# Side-chain substitutions in a minibinder against an Immunity protein 30 domain

The site posed a problem of mixed chemistry: aliphatic and aromatic side chains that favor burial lay among carboxylates and amides that need water or polar partners. It belonged to an Immunity protein 30 domain-containing protein from Bacillaceae, and the binder was a helical miniprotein of 88 residues.

Target sequence: MMKDQLESYILSGQYSEAKEIFENTEYQIFYDNLLDITFNNQNISNYTFVVYLLLEENHERLHDLAYILLSQPLCHMEGAYASSVFHARTAVKLNGFKEVRYMENILFLNTIPDCVVSDEEAKDISEKILSIDPNHEIALDILKG

Starting binder: MLEEKAKKIVEKYLNLIKENPEKVEELFEEFKKEMFELFGISPEDKQMQYIFSTIKAGVKWLALGYGDFDRVEKLLKLAAKILAKKVR

Here is the predicted structure of the unmutated complex.
């Protein structure tokens, strides 16, 4: 099973072998498998592997993957949300504020108790979202107050 | 058995949230109470309260924003795994 093989390579530090799986797998399938692996084992090495990939290709989709691993299966780790904020912001910046889904990650981070995204930043991002999707319910709610 | 009881609590609240996503915040607080009681966690445990508050934010976002109840289930199971590790 590709998922079992990917997990084994990551846990043993065989990142070149794990990268080959990444390169030969459709991205959404890879994304879903790594996320599921991380929900099952909560291992920081899964995030470290995404950083390994980012060192070779600084792409917003990989920052988004890093964001989700830190924000959901690894959210119990101290500093996870602060680190996920870095990745969420980097994904939005690399994407040029073109895709709402990356900007929605900033809005989620405004809802967590760590206060890592201010209401001011959430309002700024909401305005950008509305310029693309004028009926975006969450962005409208944030600007309404 | 703690693991089986925790699984049943997860299944109970997953179904309640799927049926009543608008009540997700109230339902998650009830879920937290049952999980804390099952594992003997004090309501005054600041670390567990913080961890559950972050998981609640994710559950609320997924249920209300995306209707992604497969991911909601994974977060409820994560909460149970964290408590199981704490009491070992």
């Amino acid at each position: 099973m590709m998922k079992d093989q990917l997990e084994s390579y990551i846990l043993s530090g065989q990142y070149s072998e794990a990268k080959e799986i990444f390169e030969n797998t459709e991205y959404q399938i890879f994304y879903d498998n790594l996320l599921d692996i991380t929900f099952n084992n909560q291992n920081i090495s899964n995030y470290t592997f995404v950083v390994y990939l980012l060192l070779e290709e600084n792409h917003e989709r990989l920052h988004d993957l890093a964001y989700i691993l830190l924000s959901q299966p690894l959210c119990h780790m101290e500093g996870a949300y602060a680190s996920s904020v870095f990745h969420a912001r980097t994904a939005v910046k690399l994407n040029g504020f073109k895709e709402v889904r990356y900007m929605e990650n900033i809005l989620f981070l405004n809802t967590i108790p760590d206060c890592v995204v201010s209401d001011e930043e959430a309002k700024d991002i909401s305005e950008k979202i509305l310029s693309i999707d004028p009926n975006h319910e969450i962005a409208l709610d944030i600007l309404k107050g | 058995m703690l693991e089986e009881k925790a699984k049943k609590i997860v299944e109970k609240y997953l179904n309640l949230i799927k049926e009543n996503p608008e009540k997700v915040e109230e339902l998650f607080e009830e879920f937290k109470k049952e999980m804390f009681e099952l594992f003997g966690i004090s309501p005054e445990d600041k670390q567990m309260q913080y961890i559950f508050s972050t998981i609640k934010a994710g559950v609320k976002w997924l249920a209300l924003g995306y209707g992604d109840f497969d991911r909601v289930e994974k977060l409820l199971k994560l909460a149970a795994k964290i408590l199981a590790k704490k009491v070992r």

All structures and effects on binding came from computation, so they are presumably sensible estimates, but none was measured. The binder met the target through its third and fourth helices. Each candidate was built on the incumbent, the best design so far, and its substitutions were kept only if it ranked higher.

## Tyr50Phe and Leu62Thr

Tyr50Phe with Leu62Thr ranked far lower than the starting design. In the binder's third helix, Phe50 still lay against target Asp114 but lacked the hydroxyl with which tyrosine had hydrogen-bonded to it. Residue 62 only grazed target Gln72 in either form. The pose shifted, and binder Arg71 stopped packing against Gln72. Leaving a carboxylate without its partner may have been costly, though neither substitution was tested alone.

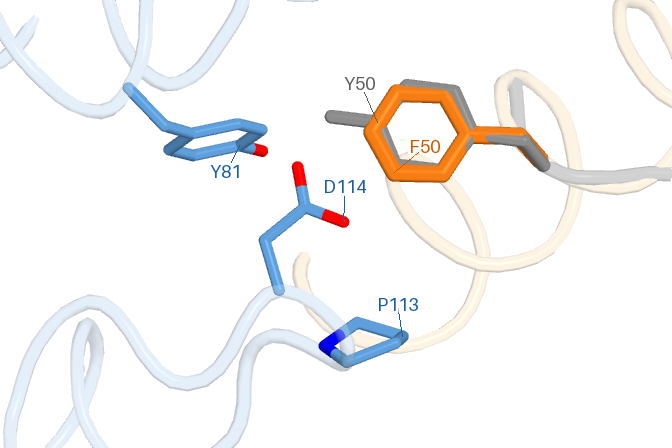
Tyr50Phe near target Tyr81, Pro113 and Asp114, with the old side chain gray, the new one orange and target residues blue. Here and below, any dashes link polar atoms that lie close in one sampled model; the description keeps to bonds found in a majority of the models.

## Gly65Phe

Gly65Phe was predicted to strengthen binding, and this candidate became the incumbent. Glycine, in the third helix, had made no stable contact, whereas the phenyl ring rested on target Ile138. Covering that nonpolar side chain probably helped, as might removing a flexible glycine from a helix.

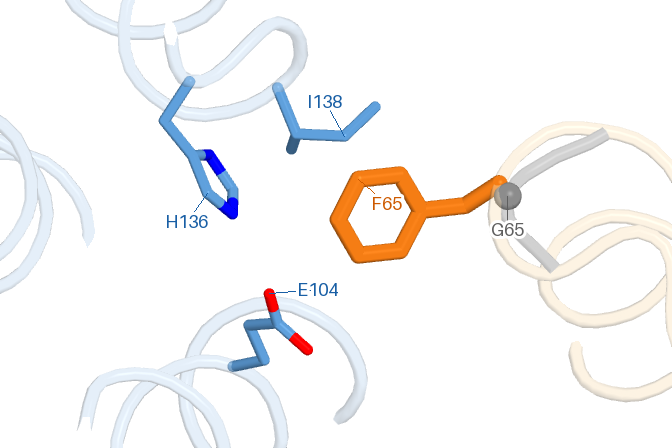
Gly65Phe beside target Glu104, His136 and Ile138.

## Tyr50Arg

Predicted affinity held level with Tyr50Arg, so tyrosine stayed. A salt bridge to target Asp114 replaced the hydrogen bond and packing, and binder Thr54 gained contact with target Cys75. Either a hydroxyl or a guanidinium apparently served as a partner for this carboxylate.

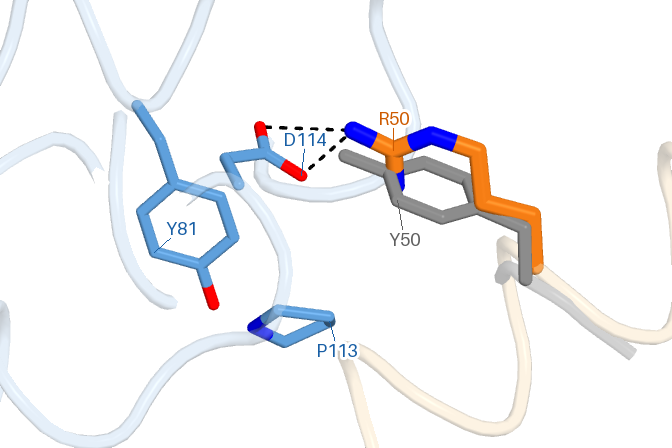
Tyr50Arg with target Tyr81, Pro113 and Asp114.

## Ile51Phe, Lys81Glu and Lys85Asn

The candidate carrying Ile51Phe, Lys81Glu and Lys85Asn ranked lower. Phe51 packed against target His76 as isoleucine had. In the fourth helix, binder Lys81 had hydrogen-bonded to the backbone of target Phe39 and Asn40, but glutamate bonded to target Gln42 instead. Asn85 lost the lysine's bond to Gln42, and binder Arg71 lost its bond to target Gln72. The cost could not be assigned to any one change.

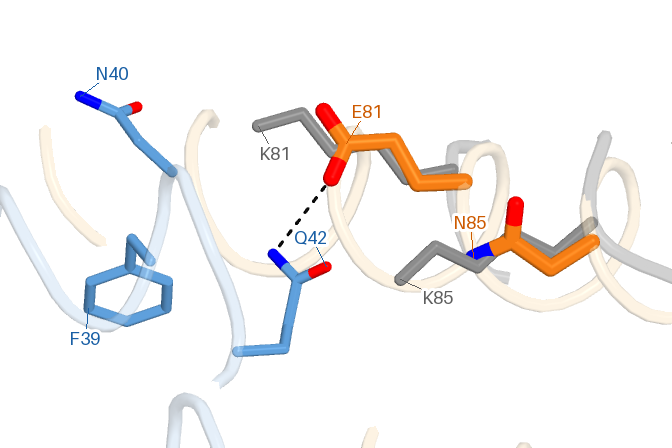
Lys81Glu and Lys85Asn near target Phe39, Asn40 and Gln42.

## Phe65Lys

Phe65Lys left the ranking essentially unchanged and was not kept. Lysine also packed against target Ile138, presumably through its methylene groups, suggesting that this contact did not require an aromatic ring.

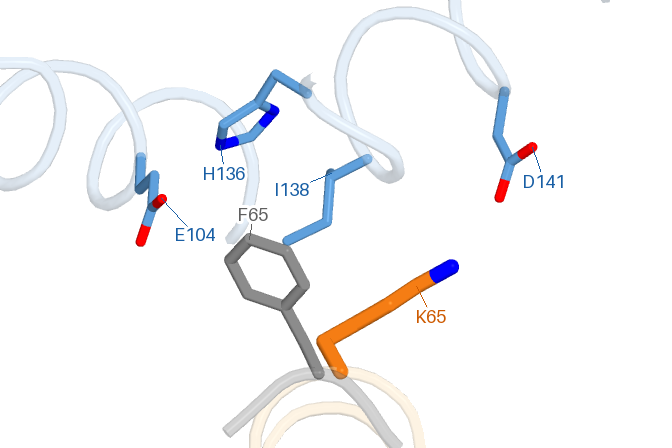
Phe65Lys among target Glu104, His136, Ile138 and Asp141.

## Lys81Glu

With Lys81Glu alone, predicted affinity fell. Binder residue 81 again traded the backbone of target Phe39 and Asn40 for Gln42. Binder Trp61 gained contact with target Glu104, while binder Ala57 lost target Ile112. A carboxylate cannot donate hydrogen bonds to backbone carbonyls, and it was probably also a poor match for a surface that included target Asp36.

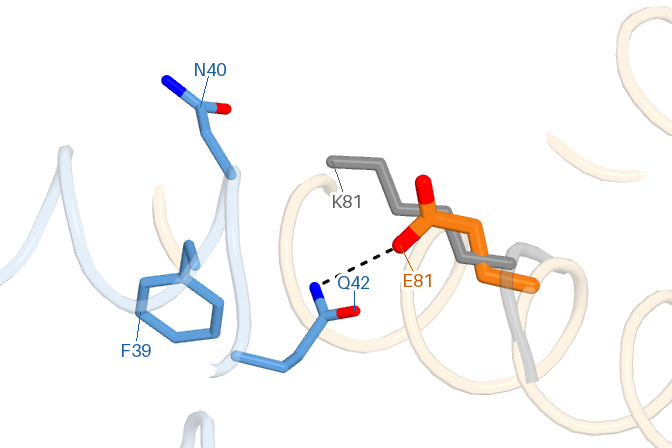
Lys81Glu beside target Phe39, Asn40 and Gln42.

## Trp61Phe and Lys74Phe

Together, Trp61Phe and Lys74Phe were predicted to weaken binding greatly, and no reliable pose emerged. In the incumbent, Trp61 of the third helix covered target Leu107, Phe108, Thr111 and Ile138, while Lys74 of the fourth paired with target Asp36 and leaned on Phe39. Shrinking the indole and removing the charge were both plausible causes.

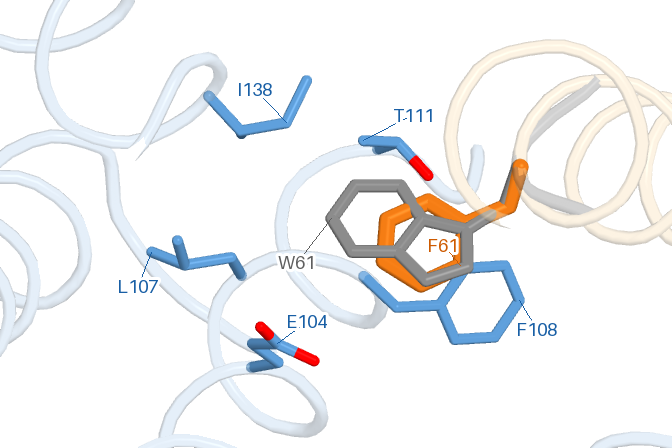
Trp61Phe, overlaid on the earlier design's pose, with target Glu104, Leu107, Phe108, Thr111 and Ile138.

## Ser53Ala and Lys81Tyr

Ser53Ala combined with Lys81Tyr ranked lower. Binder residue 53 only brushed target Pro113 before and after. The new tyrosine packed against target Gln42 but gave up the lysine's bonds to the target backbone, and binder Thr54 lost its backbone hydrogen bond to target Tyr81. The added packing apparently did not repay the polar losses.

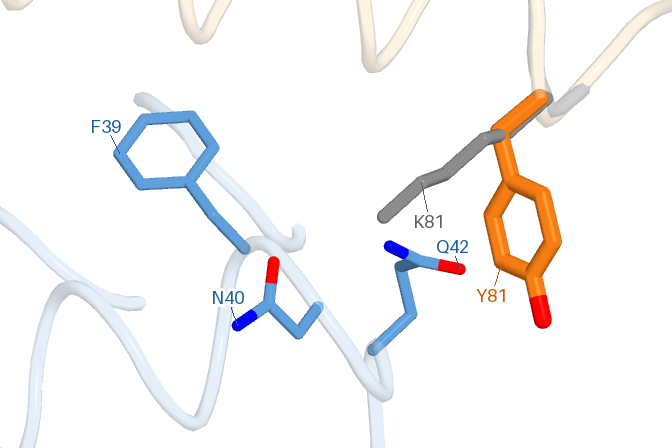
Lys81Tyr near target Phe39, Asn40 and Gln42.

## Trp61Asn and Phe65Gln

Predicted affinity fell steeply with Trp61Asn and Phe65Gln, and the binder could not be placed with confidence. Amides replaced both rings that had covered the target's nonpolar patch from Leu107 to Ile138. Since binder position 65 had tolerated lysine, losing tryptophan was the likelier cause, although it was not isolated.

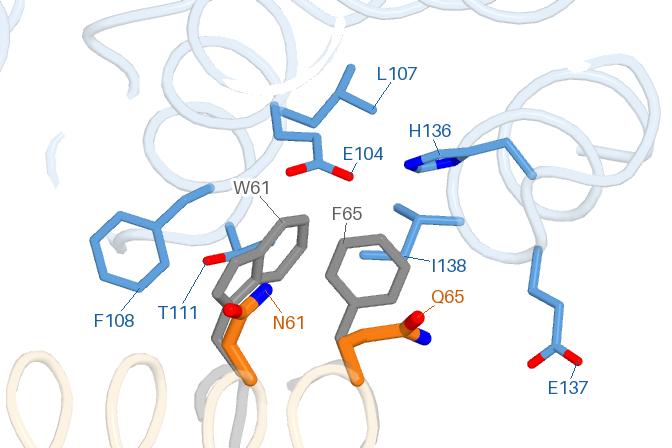
Trp61Asn and Phe65Gln with target Glu104, Leu107, Phe108, Thr111, His136, Glu137 and Ile138.

## Leu62Lys and Lys74Gln

Leu62Lys and Lys74Gln were jointly predicted to weaken binding. Binder Lys62 made only glancing contact with target Ile68 and Gln72. Gln74 still packed against target Phe39, but the salt bridge to Asp36 became a neutral hydrogen bond, and binder Ala57 lost target Ile112. Either the reduced electrostatic attraction or the new charge near Ile68 could have contributed.

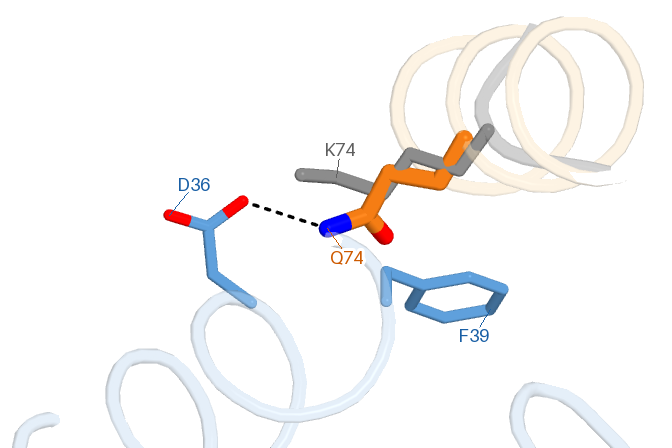
Lys74Gln beside target Asp36 and Phe39.

## Thr54Lys and Phe65His

The candidate with Thr54Lys and Phe65His ranked higher and became the incumbent. In the third helix, Lys54 kept threonine's packing and backbone hydrogen bond with target Tyr81, and its longer chain also reached Cys75. His65 remained on target Ile138, while binder Tyr50 lost its packing against Asp114. The added reach offered a plausible explanation, but the gain belonged to the pair.

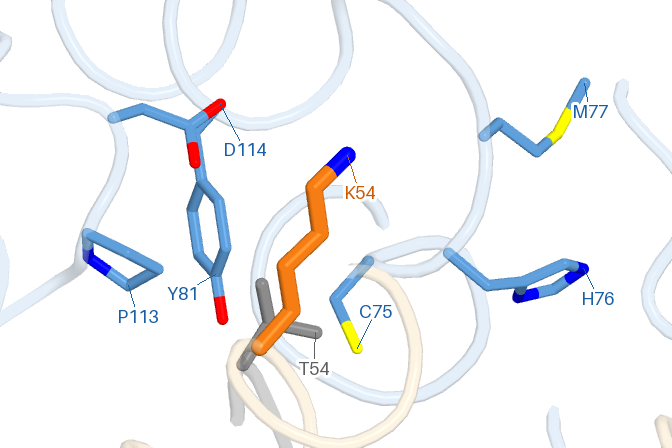
Thr54Lys among target Cys75, His76, Met77, Tyr81, Pro113 and Asp114.

## Lys74Pro, Leu78Phe and Lys81Leu

Lys74Pro, Leu78Phe and Lys81Leu sent the candidate far lower in the ranking, with no dependable pose. All lay in the binder's fourth helix, where the lysines had engaged target Asp36 and Phe39 and Leu78 had fitted against Gln42 and Pro73. Proline probably disrupted the helix, while phenylalanine added bulk and leucine removed a hydrogen-bond donor.

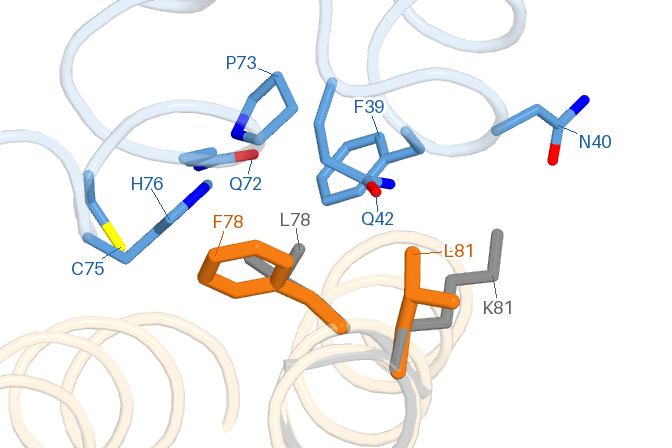
Leu78Phe and Lys81Leu, overlaid on the earlier design's pose, near target Phe39, Asn40, Gln42, Gln72, Pro73, Cys75 and His76.

## Phe39Tyr

Phe39Tyr made no appreciable difference to predicted affinity and was dropped. This was the binder's own Phe39, in its second helix, and neither ring made lasting contact with the target.

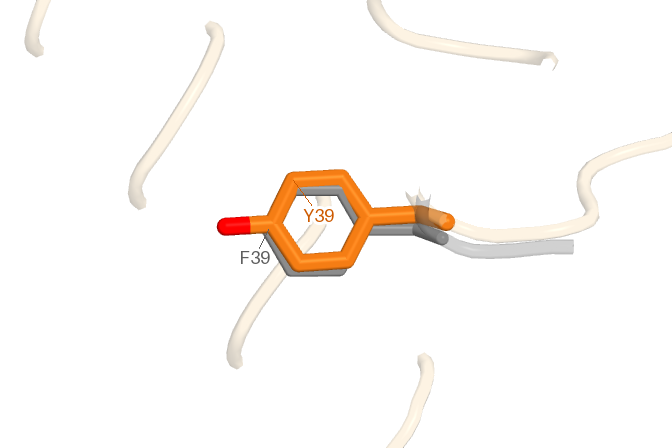
Binder Phe39Tyr, with no target residue near enough to draw.

## Lys54Asn, His65Phe and Lys81Phe

Predicted affinity fell for Lys54Asn, His65Phe and Lys81Phe. Asn54 retained the contacts with target Cys75 and Tyr81 and added a hydrogen bond to the Cys75 backbone, while Phe65 stayed on Ile138. Binder Phe81 lost the bond to the target's Phe39 backbone and merely skimmed that region. Binder Tyr50 shifted its packing from target Pro113 to Asp114, and Ala57 lost target Ile112. The result fitted a preference for lysine at binder position 81 without proving it.

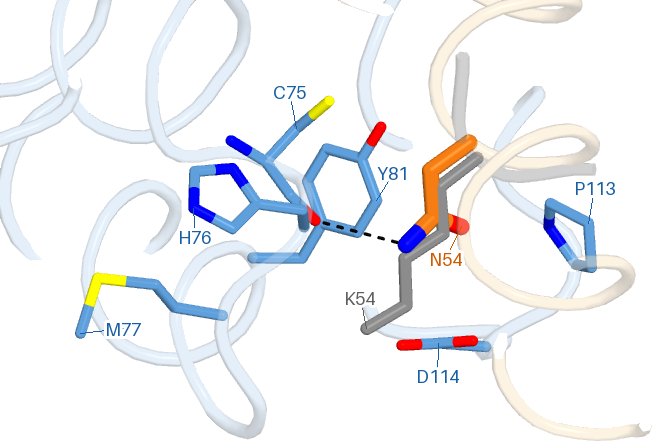
Lys54Asn with target Cys75, His76, Met77, Tyr81, Pro113 and Asp114.

## Ile51Val, Ser53Ala and Tyr66Phe

Ile51Val, Ser53Ala and Tyr66Phe ranked level with the incumbent, which stayed. Val51 still touched target His76, and Ala53 remained marginal to Pro113. Phe66, in the third helix, lost the hydrogen bond to target Glu104 but kept its packing there, suggesting that the ring mattered more than the hydroxyl.

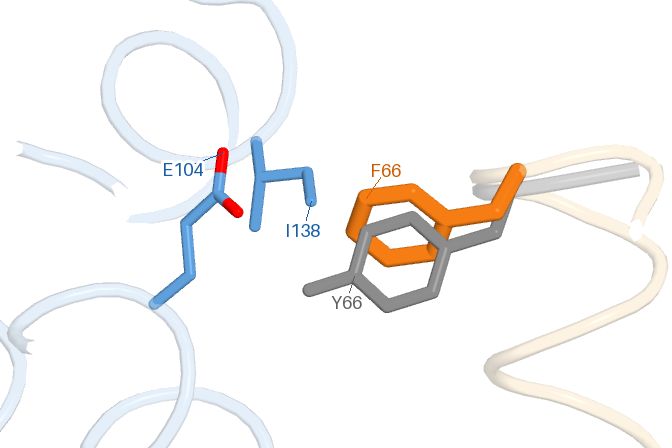
Tyr66Phe beside target Glu104 and Ile138.

## Met1Ser and Lys7Glu

Predicted binding was about the same with Met1Ser and Lys7Glu, and neither was kept. These residues, at the binder's amino terminus and in its first helix, had no persistent target contacts in either form. Binder Tyr50 lost its packing against target Pro113 at no evident cost.

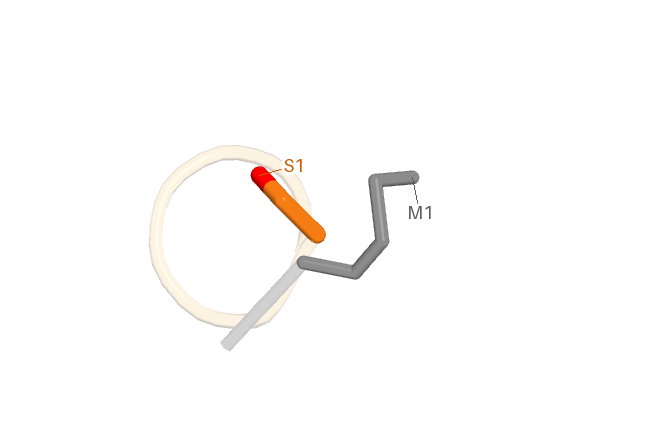
Met1Ser, with no target residue within drawing range.

## Ala57Gln, Lys74Arg and Lys85Glu

The combination of Ala57Gln, Lys74Arg and Lys85Glu ranked about even and was set aside. Gln57 still packed against target Ile112. Arg74 preserved the Asp36 salt bridge and Phe39 packing and added a hydrogen bond to target Asn40, while Glu85 lost a faint contact with Gln42. Binder Tyr50, Lys54 and Lys81 lost their links to target Pro113, Cys75 and the Phe39 backbone, respectively. Gains and losses may have cancelled.

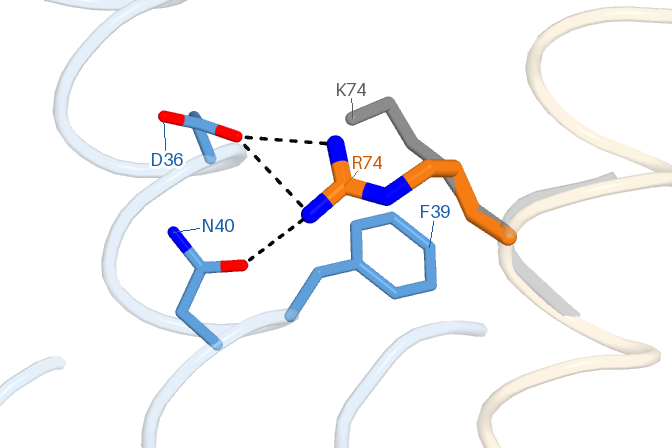
Lys74Arg with target Asp36, Phe39 and Asn40.

## Ser53Glu, Leu62Met and Arg71Met

Predicted affinity rose with Ser53Glu, Leu62Met and Arg71Met, giving a new incumbent. Glu53 stayed peripheral to target Pro113, but Met62 packed against Gln72, which leucine had only grazed. In the fourth helix, Met71 kept contact with target Phe39 while giving up arginine's contacts with Leu35 and Gln72. Binder Lys54 gained a hydrogen bond to the target's Cys75 backbone, Ala57 reached target Phe108, and Leu78 reached target Phe39. Flexible, uncharged methionines may have let the helices seat better, though no substitution earned individual credit.

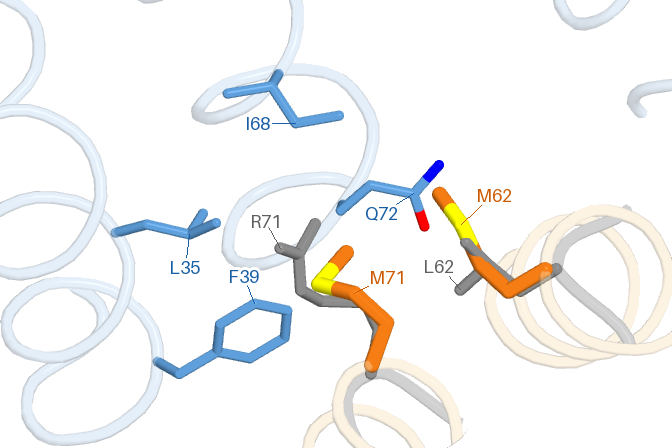
Arg71Met and Leu62Met near target Leu35, Phe39, Ile68 and Gln72.

## Lys54Phe and Tyr66Arg

Lys54Phe with Tyr66Arg was predicted to weaken binding sharply. Phe54 extended its packing to target Pro113 and Asp114 but lost the bond to the Cys75 backbone. Tyr66 had packed against and hydrogen-bonded to target Arg101 and Glu104, whereas Arg66 lost Glu104 and brought positive charge close to Arg101. Binder Lys81 gained a bond to the target's Asn40 backbone, and Tyr50 lost target Pro113. Charge repulsion and a nonpolar ring against Asp114 could each have outweighed the added contacts.

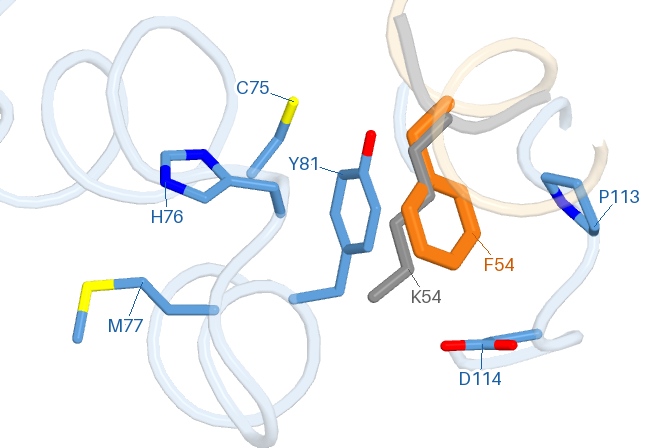
Lys54Phe among target Cys75, His76, Met77, Tyr81, Pro113 and Asp114.

## The resulting design

The best design carried Ser53Glu, Thr54Lys, Leu62Met, Gly65His and Arg71Met. It ranked far higher than the start, with a confidently predicted interface.

Final binder: MLEEKAKKIVEKYLNLIKENPEKVEELFEEFKKEMFELFGISPEDKQMQYIFEKIKAGVKWMALHYGDFDMVEKLLKLAAKILAKKVR

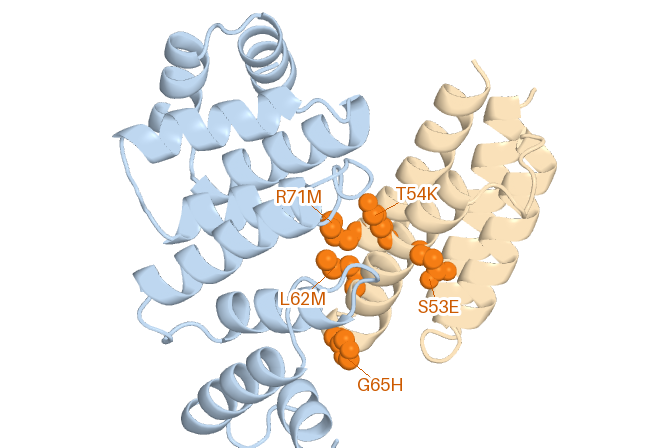
The final complex, with the target pale blue, the binder pale orange and side chains that differed from the start as orange spheres.

## What the target asked of a binder

The predictions favored a large aromatic over target Leu107, Phe108, Thr111 and Ile138, supplied by binder Trp61. Beside it, position 65 did better with a side chain reaching Ile138 than with glycine, and phenylalanine, lysine and histidine all served. Position 66 suited a neutral aromatic near target Arg101 and Glu104. Binder Met62, Met71, Leu75 and Leu78 provided flexible or aliphatic packing around target Phe39, Gln72 and Pro73, while Ile51 and Ile82 met His76.

Among polar contacts, the predictions favored a donor such as tyrosine or arginine at binder position 50 for target Asp114, and lysine at 54 along target Cys75 and Tyr81. They also favored lysine or arginine at 74, although the final model showed only its packing against target Phe39, and lysine at 81 near target Asn40.

The clearest single change to avoid was glutamate at binder position 81. Shrinking Trp61, removing the charge at 74, placing proline in the fourth helix, setting arginine against target Arg101 and putting phenylalanine at 50 or 54 all accompanied predicted losses, but only alongside other substitutions, so those warnings remained inferences.